The site on this TIGR03667 family PPOX class F420-dependent oxidoreductase posed a problem of mixed chemistry. Its strands set hydrophobic side chains among charged ones, beside a loop and an acidic N-terminal helix, so an antibody Fv had to cover greasy patches without leaving buried polar groups unpaired. All structures and binding effects described here were computed, and none was measured.

Target: MSEKLEKRLQEEAICWLTTVRQDGLPQPTPVWFLWQEGIFLIYSQPHARKVRNIRANPRVAINLNSDEWSNEVAIFYGRASLDFQPTPAHQVEAYLAKYRQGVADLGITPEEMAGEYSTAIWVVPDFVREE

Starting Fv: VH: DVQLQESGPSLVKPSQTLSLTCSVTGDLHRILYLSWIRKFPGNRLEYMGYVYTSGGAKYNPSLKSRISITRDTSKNQYYLDLNSVTTEDTATYYCANAFGYYWGQGTLVTVSA VL: DIVLTQSPATLSVTPGNSVSLSCRASQSVSQLLHWYQQKSHESPRLLIKFANELDSGIPSRFSGSGSGTDFTLSINSVETEDFGMYFCQQILRYPHTFGGGTKLEIK

Numbering runs sequentially along each chain. Binder residues are marked VH or VL, and unmarked residues belong to the target. Each variant was built on, and compared with, the best design so far, called the incumbent.

## Variant 1: VH 27, VL 50

VH Asp27Trp replaced a residue grazing Phe127, and VL Phe50Trp a ring resting on Arg79 and Val124. With both in the sequence, predicted affinity was far lower. VH Trp27 found no steady partner, VL Trp50 kept only Arg79, and salt bridges to Asp126 and Glu37 disappeared. The extra bulk may have disturbed the fit.

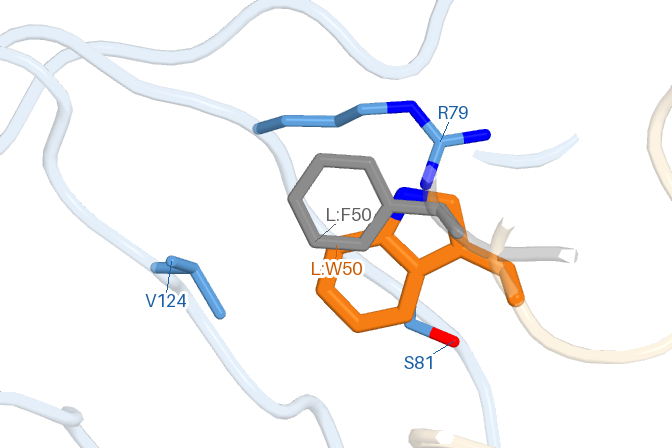
VL Phe50Trp near Arg79, Ser81 and Val124, with the old side chain gray, the new one orange and target residues blue. Dashes in these pictures mark polar contacts in a single prediction; the text follows the consensus of the predictions, so the two can differ.

## Variant 2: VH 29, VL 50

VH His29Lys changed a residue lying against Phe127, Val128 and Arg129, while VL Phe50Asp removed the ring on Arg79 and Val124. The pair likely made a looser binder. VH Lys29 kept the old contacts, including a backbone hydrogen bond to Val128. VL Asp50 paired with Arg79 but left Val124, and VH Arg30 lost its Asp126 salt bridge. The new ion pair apparently did not cover these losses.

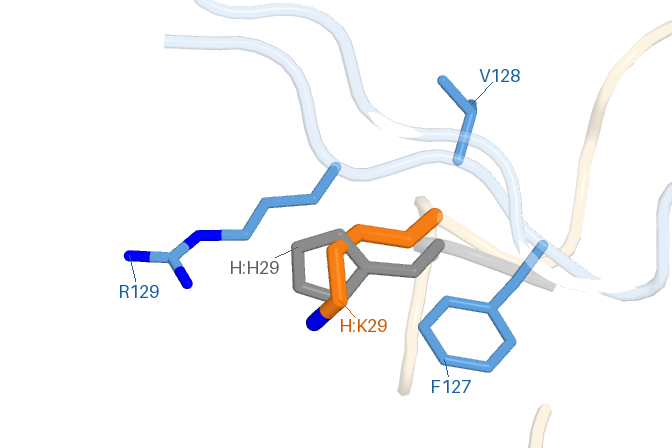
VH His29Lys beside Phe127, Val128 and Arg129.

## Variant 3: VH 32, VL 50

VH Leu32Phe enlarged a side chain touching Trp35, Gly38 and Val128, and VL Phe50Ser shrank the one on Arg79 and Val124. This variant underperformed the incumbent in the prediction. VH Phe32 shifted toward Met1 and the stretch from Pro125 to Val128, while VL Ser50 merely brushed Ser81. Uncovering Val124 or losing the Asp126 salt bridge could explain the decline.

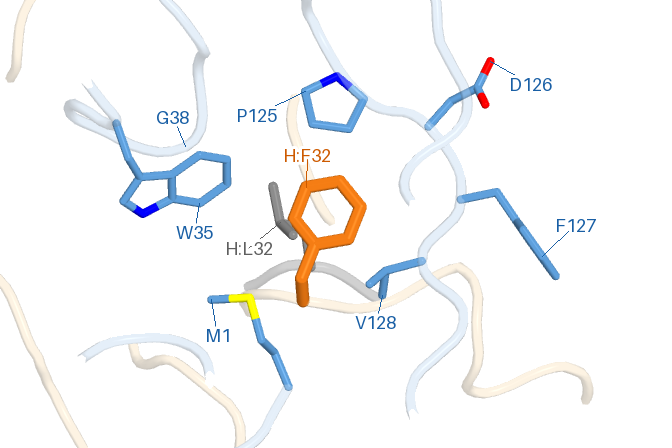
VH Leu32Phe among Met1, Trp35, Gly38 and Pro125 through Val128.

## Variant 4: VL 30

VL Ser30Ile replaced a small polar residue that only skimmed Leu82, Asp83 and Trp122. Once it was in place, computed affinity was higher, and the swap was carried forward. Isoleucine settled against Asp83 and Trp122, although VL Leu32 lost touch with the latter. A branched hydrocarbon probably covered the indole better than serine could.

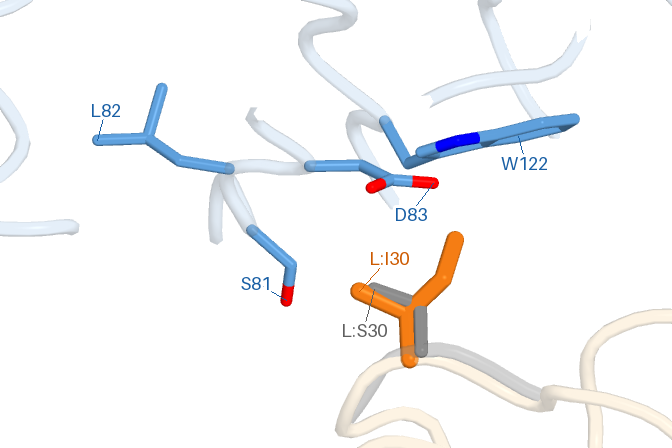
VL Ser30Ile beside Ser81, Leu82, Asp83 and Trp122.

## Variant 5: VH 54, VL 91

VH Ser54Phe altered a residue that hydrogen-bonded to Glu6 and the Met1 backbone, and VL Ile91Pro one that leaned on Val124. Together they likely made a far looser binder. VH Phe54 touched only Glu3, VL Pro91 hardly reached Ile39, and VH Tyr52 lost its bond to Gly38. Polar anchoring and hydrophobic cover vanished together, so either might have been responsible.

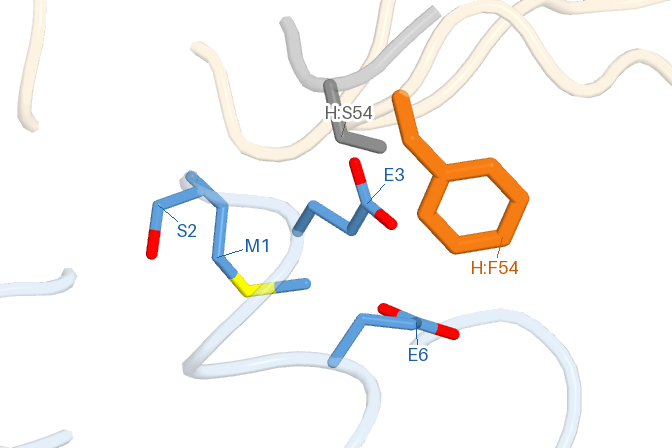
VH Ser54Phe near Met1, Ser2, Glu3 and Glu6.

## Variant 6: VH 29

VH His29Tyr exchanged the ring lying along Phe127, Val128 and Arg129. The tyrosine variant was predicted to underperform the incumbent. Its backbone bond to Val128 survived, but the side-chain packing did not, suggesting that the larger rigid ring could not lie along this stretch.

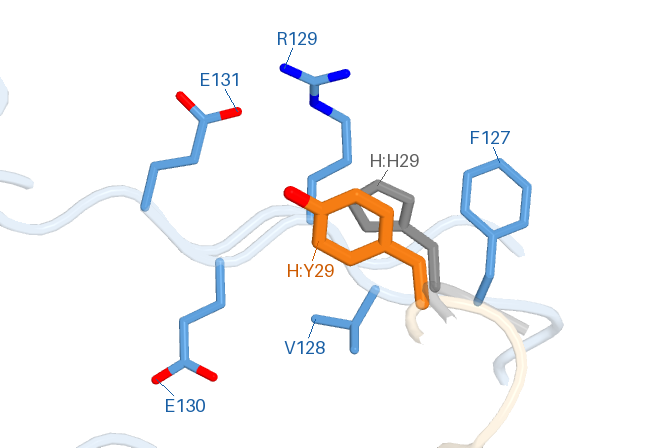
VH His29Tyr alongside Phe127 through Glu131.

## Variant 7: VL 92

VL Leu92Trp enlarged a side chain resting on Trp122. With this swap, modelled affinity was lower. The new indole still touched Trp122 and gained no other partner, so the contacts did not explain the drop.

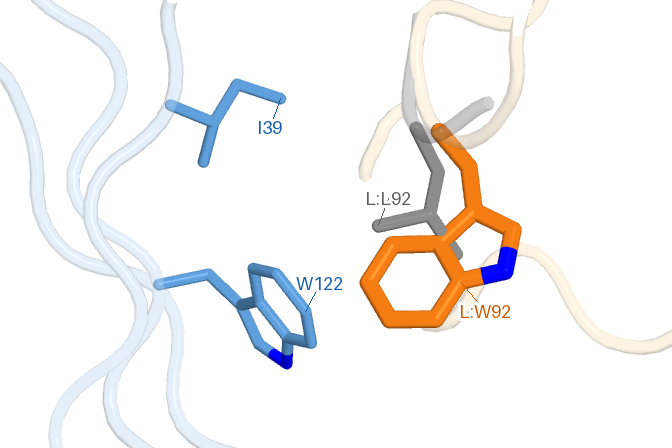
VL Leu92Trp beside Ile39 and Trp122.

## Variant 8: VH 30 and 50, VL 50 and 93

VH Arg30Tyr replaced the salt-bridge partner of Asp126, and VL Phe50Asp the ring on Arg79 and Val124. VH Tyr50Lys and VL Arg93Thr changed residues at the fringe of Glu37. The set likely made a looser binder. VH Lys50 paired with Glu37 and VL Asp50 with Arg79, but VH Tyr30 kept only Phe127 and VL Thr93 had no steady contact. Again, new charge pairs seemed unable to offset losses at Asp126 and Val124.

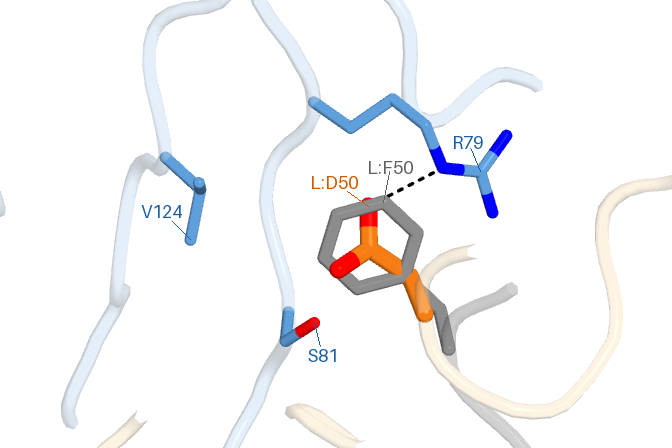
VL Phe50Asp near Arg79, Ser81 and Val124.

## Variant 9: VH 52, VL 91

VH Tyr52Ala removed a ring that touched Met1 and Glu6 and hydrogen-bonded to the Gly38 backbone. VL Ile91Thr altered a contact with Val124. The variant fell short of the incumbent in the model. Both smaller residues scarcely reached the target, and VH Ser54 lost its bond to Glu6. The swaps probably left gaps in the interface.

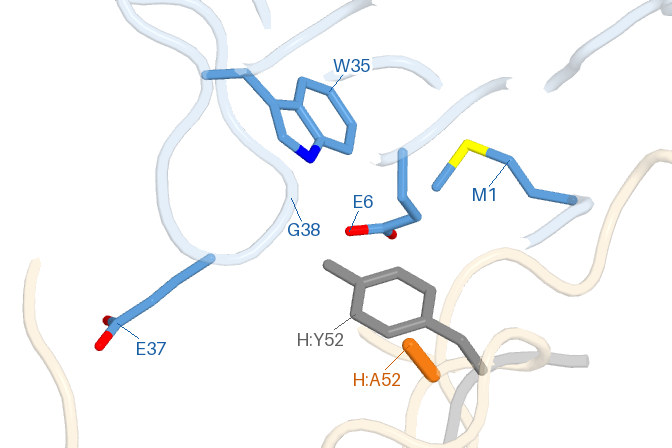
VH Tyr52Ala among Met1, Glu6, Trp35, Glu37 and Gly38.

## Variant 10: VH 56, VL 94

VH Gly56Thr added a side chain where there had been no steady contact. VL Tyr94Phe changed a residue that lay against Glu37 and held it through a backbone hydrogen bond. With both, predicted affinity was higher, and they joined the incumbent. VH Thr56 pressed against Glu6 and hydrogen-bonded to it, whereas VL Phe94 only grazed Glu37. A hydroxyl suits a carboxylate, but neither swap was tested alone.

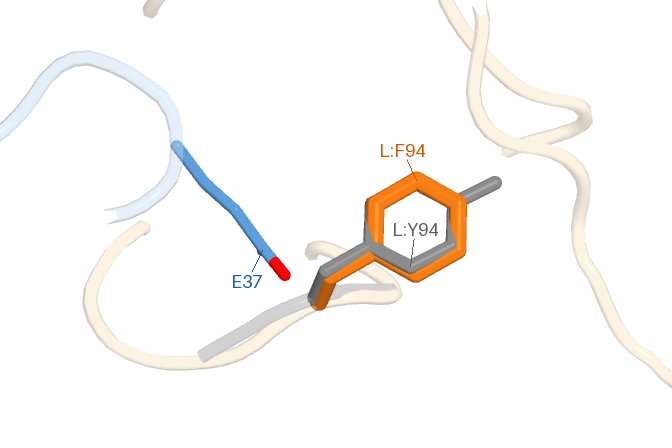
VL Tyr94Phe next to Glu37.

## Variant 11: VH 29 and 32, VL 31 and 96

VH His29Arg changed the residue along Phe127 to Arg129, and VH Leu32Ile one touching Met1, Trp35, Gly38 and Val128. VL Gln31Asp replaced a residue skimming Arg79 and Ser81, and VL His96Arg one without a steady partner. The combination likely made a tighter binder and became the incumbent.

VH Arg29 and VH Ile32 both rested on Phe127 and Val128. VL Asp31 formed a salt bridge with Arg79 and a hydrogen bond with Ser81, while VL Arg96 bonded to the Glu37 backbone. Adding polar partners while VL Phe50 stayed on Val124 may have helped, though no single swap could be credited.

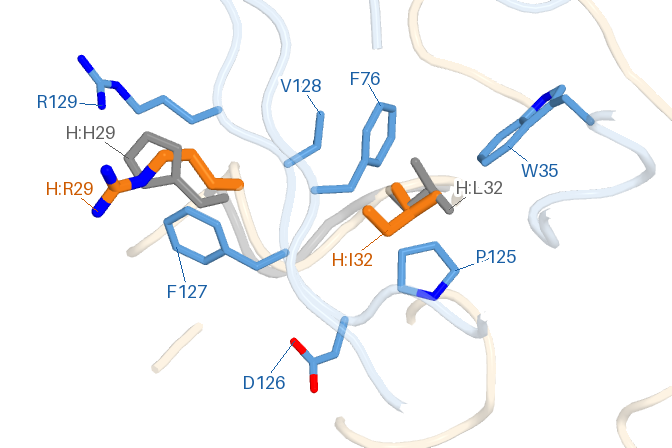
VH Leu32Ile and VH His29Arg near Trp35, Phe76 and Pro125 through Arg129.

## Variant 12: VH 30 and 54, VL 30 and 53

VH Arg30Gln and VL Glu53Gly replaced the salt-bridge partners of Asp126 and Arg79, respectively. VH Ser54Met changed a residue bonded to Met1 and Glu6, and VL Ile30Phe one on Asp83 and Trp122. This variant was computed to fall far behind the incumbent. VL Phe30 kept both neighbors, but VH Gln30 held only Phe127, and VH Met54 and VL Gly53 had no steady contact. The combined polar losses were the likeliest cause.

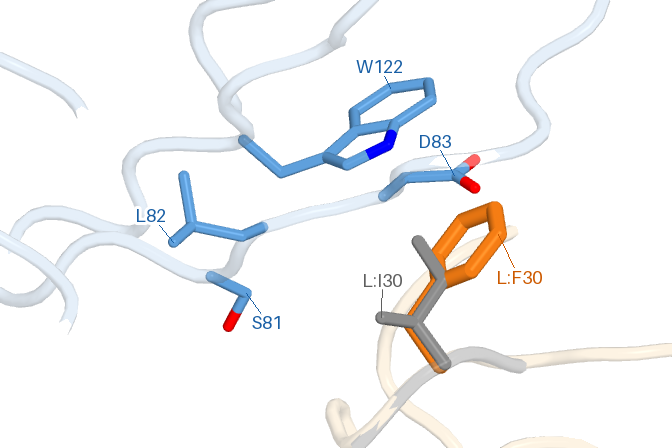
VL Ile30Phe beside Ser81, Leu82, Asp83 and Trp122.

## Variant 13: VH 27 and 52, VL 50 and 53

VH Asp27Gly altered a marginal contact with Phe127, and VH Tyr52Leu a residue hydrogen-bonded to Trp35 and Gly38. VL Phe50Val shortened the side chain on Arg79 and Val124, and VL Glu53Asp the one paired with Arg79. With all four, expected affinity was far lower. VL Asp53 preserved the salt bridge, but VH Leu52 touched only Glu6, VL Val50 just brushed Arg79, and VH Gly27 had no steady partner. Removing both aromatic rings plausibly cost the most.

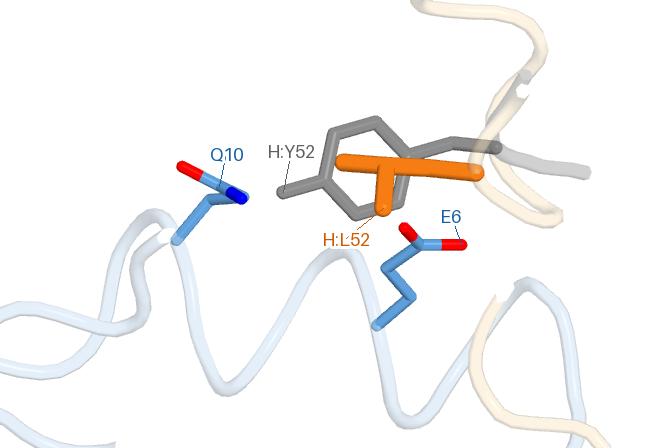
VH Tyr52Leu near Glu6 and Gln10, with the old binder laid onto the new pose.

## Variant 14: VH 101

VH Tyr101Phe took the hydroxyl off a ring resting on Asp126. It likely left the binder neither tighter nor looser, and was not retained. Phenylalanine made the same contact, suggesting that the hydroxyl contributed little.

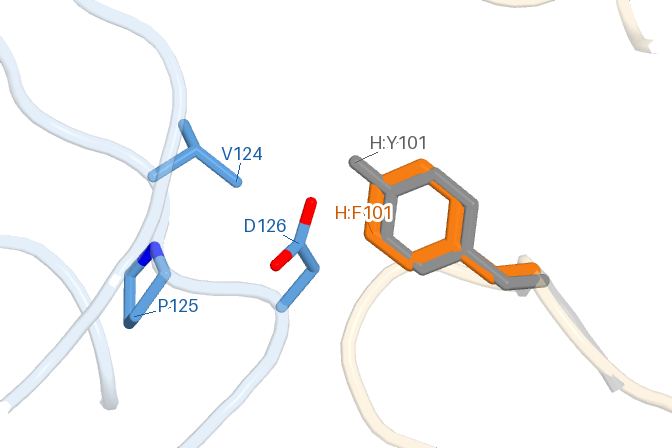
VH Tyr101Phe beside Val124, Pro125 and Asp126.

## Variant 15: VL 30 and 50

VL Ile30Lys replaced the residue on Asp83 and Trp122, and VL Phe50Leu the ring on Arg79 and Val124. The variant was predicted to trail the incumbent by far. VL Lys30 paired with Asp83 but abandoned Trp122, while VL Leu50 kept both contacts. Arg79 lost its salt bridge to VL Asp31 and lay close to VL Lys49. Lost indole cover and like-charge repulsion may both have contributed.

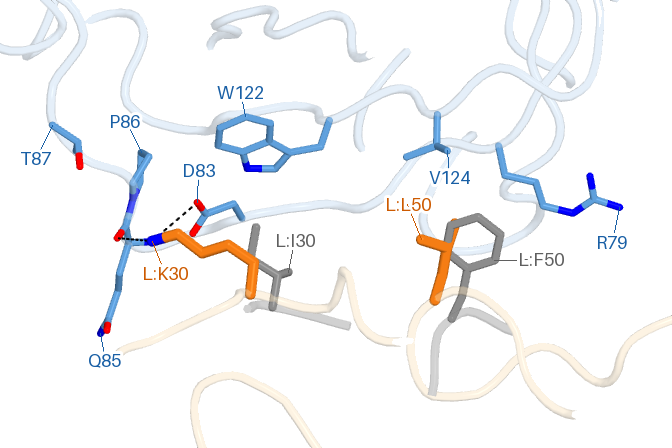
VL Ile30Lys and VL Phe50Leu near Arg79, Asp83, Trp122 and Val124.

## Variant 16: VH 33 and 50, VL 30 and 94

VH Tyr33Asn changed a ring on Gly38, while VH Tyr50His and VL Phe94Leu changed rings then touching Glu37. VL Ile30Asn replaced the contact with Asp83 and Trp122. With these swaps, modelled affinity was lower. VL Leu94 stayed on Glu37, but both new VH residues disengaged, and VH Lys58 lost its Glu37 salt bridge. VL Asn30 traded its packing for a bond to the Leu82 backbone, which apparently could not make up for the lost coverage.

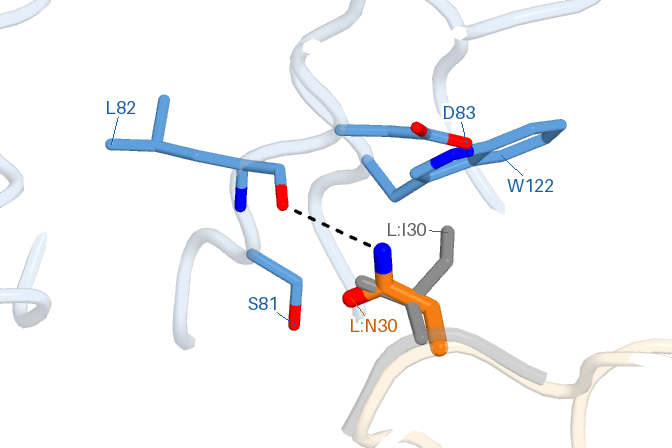
VL Ile30Asn beside Ser81, Leu82, Asp83 and Trp122.

## Variant 17: VH 32

VH Ile32Val trimmed a side chain lying on Phe127 and Val128. Predicted binding was about the same, and the incumbent stayed. Valine touched Pro125 and Asp126 instead, so one patch of packing seemed to substitute for another.

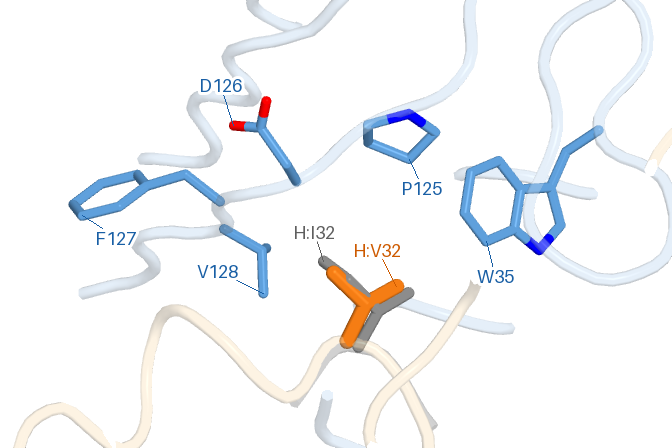
VH Ile32Val near Trp35 and Pro125 through Val128.

## What this target wants

The best design was variant 11, predicted to bind far better than the start, with a confidently modelled interface. It carried VH His29Arg, Leu32Ile and Gly56Thr, and VL Ser30Ile, Gln31Asp, Tyr94Phe and His96Arg.

Final Fv: VH: DVQLQESGPSLVKPSQTLSLTCSVTGDLRRIIYLSWIRKFPGNRLEYMGYVYTSGTAKYNPSLKSRISITRDTSKNQYYLDLNSVTTEDTATYYCANAFGYYWGQGTLVTVSA VL: DIVLTQSPATLSVTPGNSVSLSCRASQSVIDLLHWYQQKSHESPRLLIKFANELDSGIPSRFSGSGSGTDFTLSINSVETEDFGMYFCQQILRFPRTFGGGTKLEIK

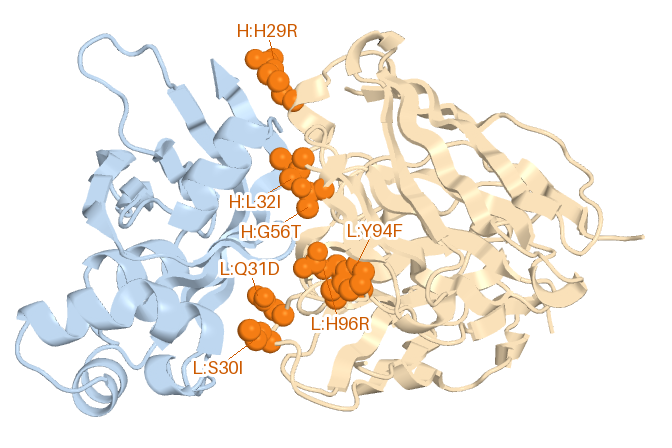
The final complex, with the target pale blue, the binder pale orange and side chains that differ from the start as orange spheres.

The predictions favored hydrophobic cover for Trp122 and Val124, supplied by VL Ile30, VL Leu92, VL Ile91, VL Phe50 and VH Phe99. Around that patch they favored matched charges: VL Asp31 and VL Glu53 for Arg79, VH Arg30 for Asp126, and VH Lys58 for Glu37, whose backbone also engaged VL Arg96. The small hydroxyl residues VH Ser54 and VH Thr56 suited Glu6, VH Tyr52 secured Trp35 and Gly38, and VH Arg29 lay along Phe127 and Val128 with a backbone bond. VH 32 tolerated isoleucine or valine, and VH 101 tyrosine or phenylalanine.

The predictions disfavored tyrosine at VH 29 and tryptophan at VL 92. They also went against every variant that replaced VL Phe50, VL Ile91, VH Arg30, VH Tyr52 or VH Ser54, although those swaps always came with others. Polar contacts fared best when added to existing hydrophobic packing, and poorly when bought at its expense.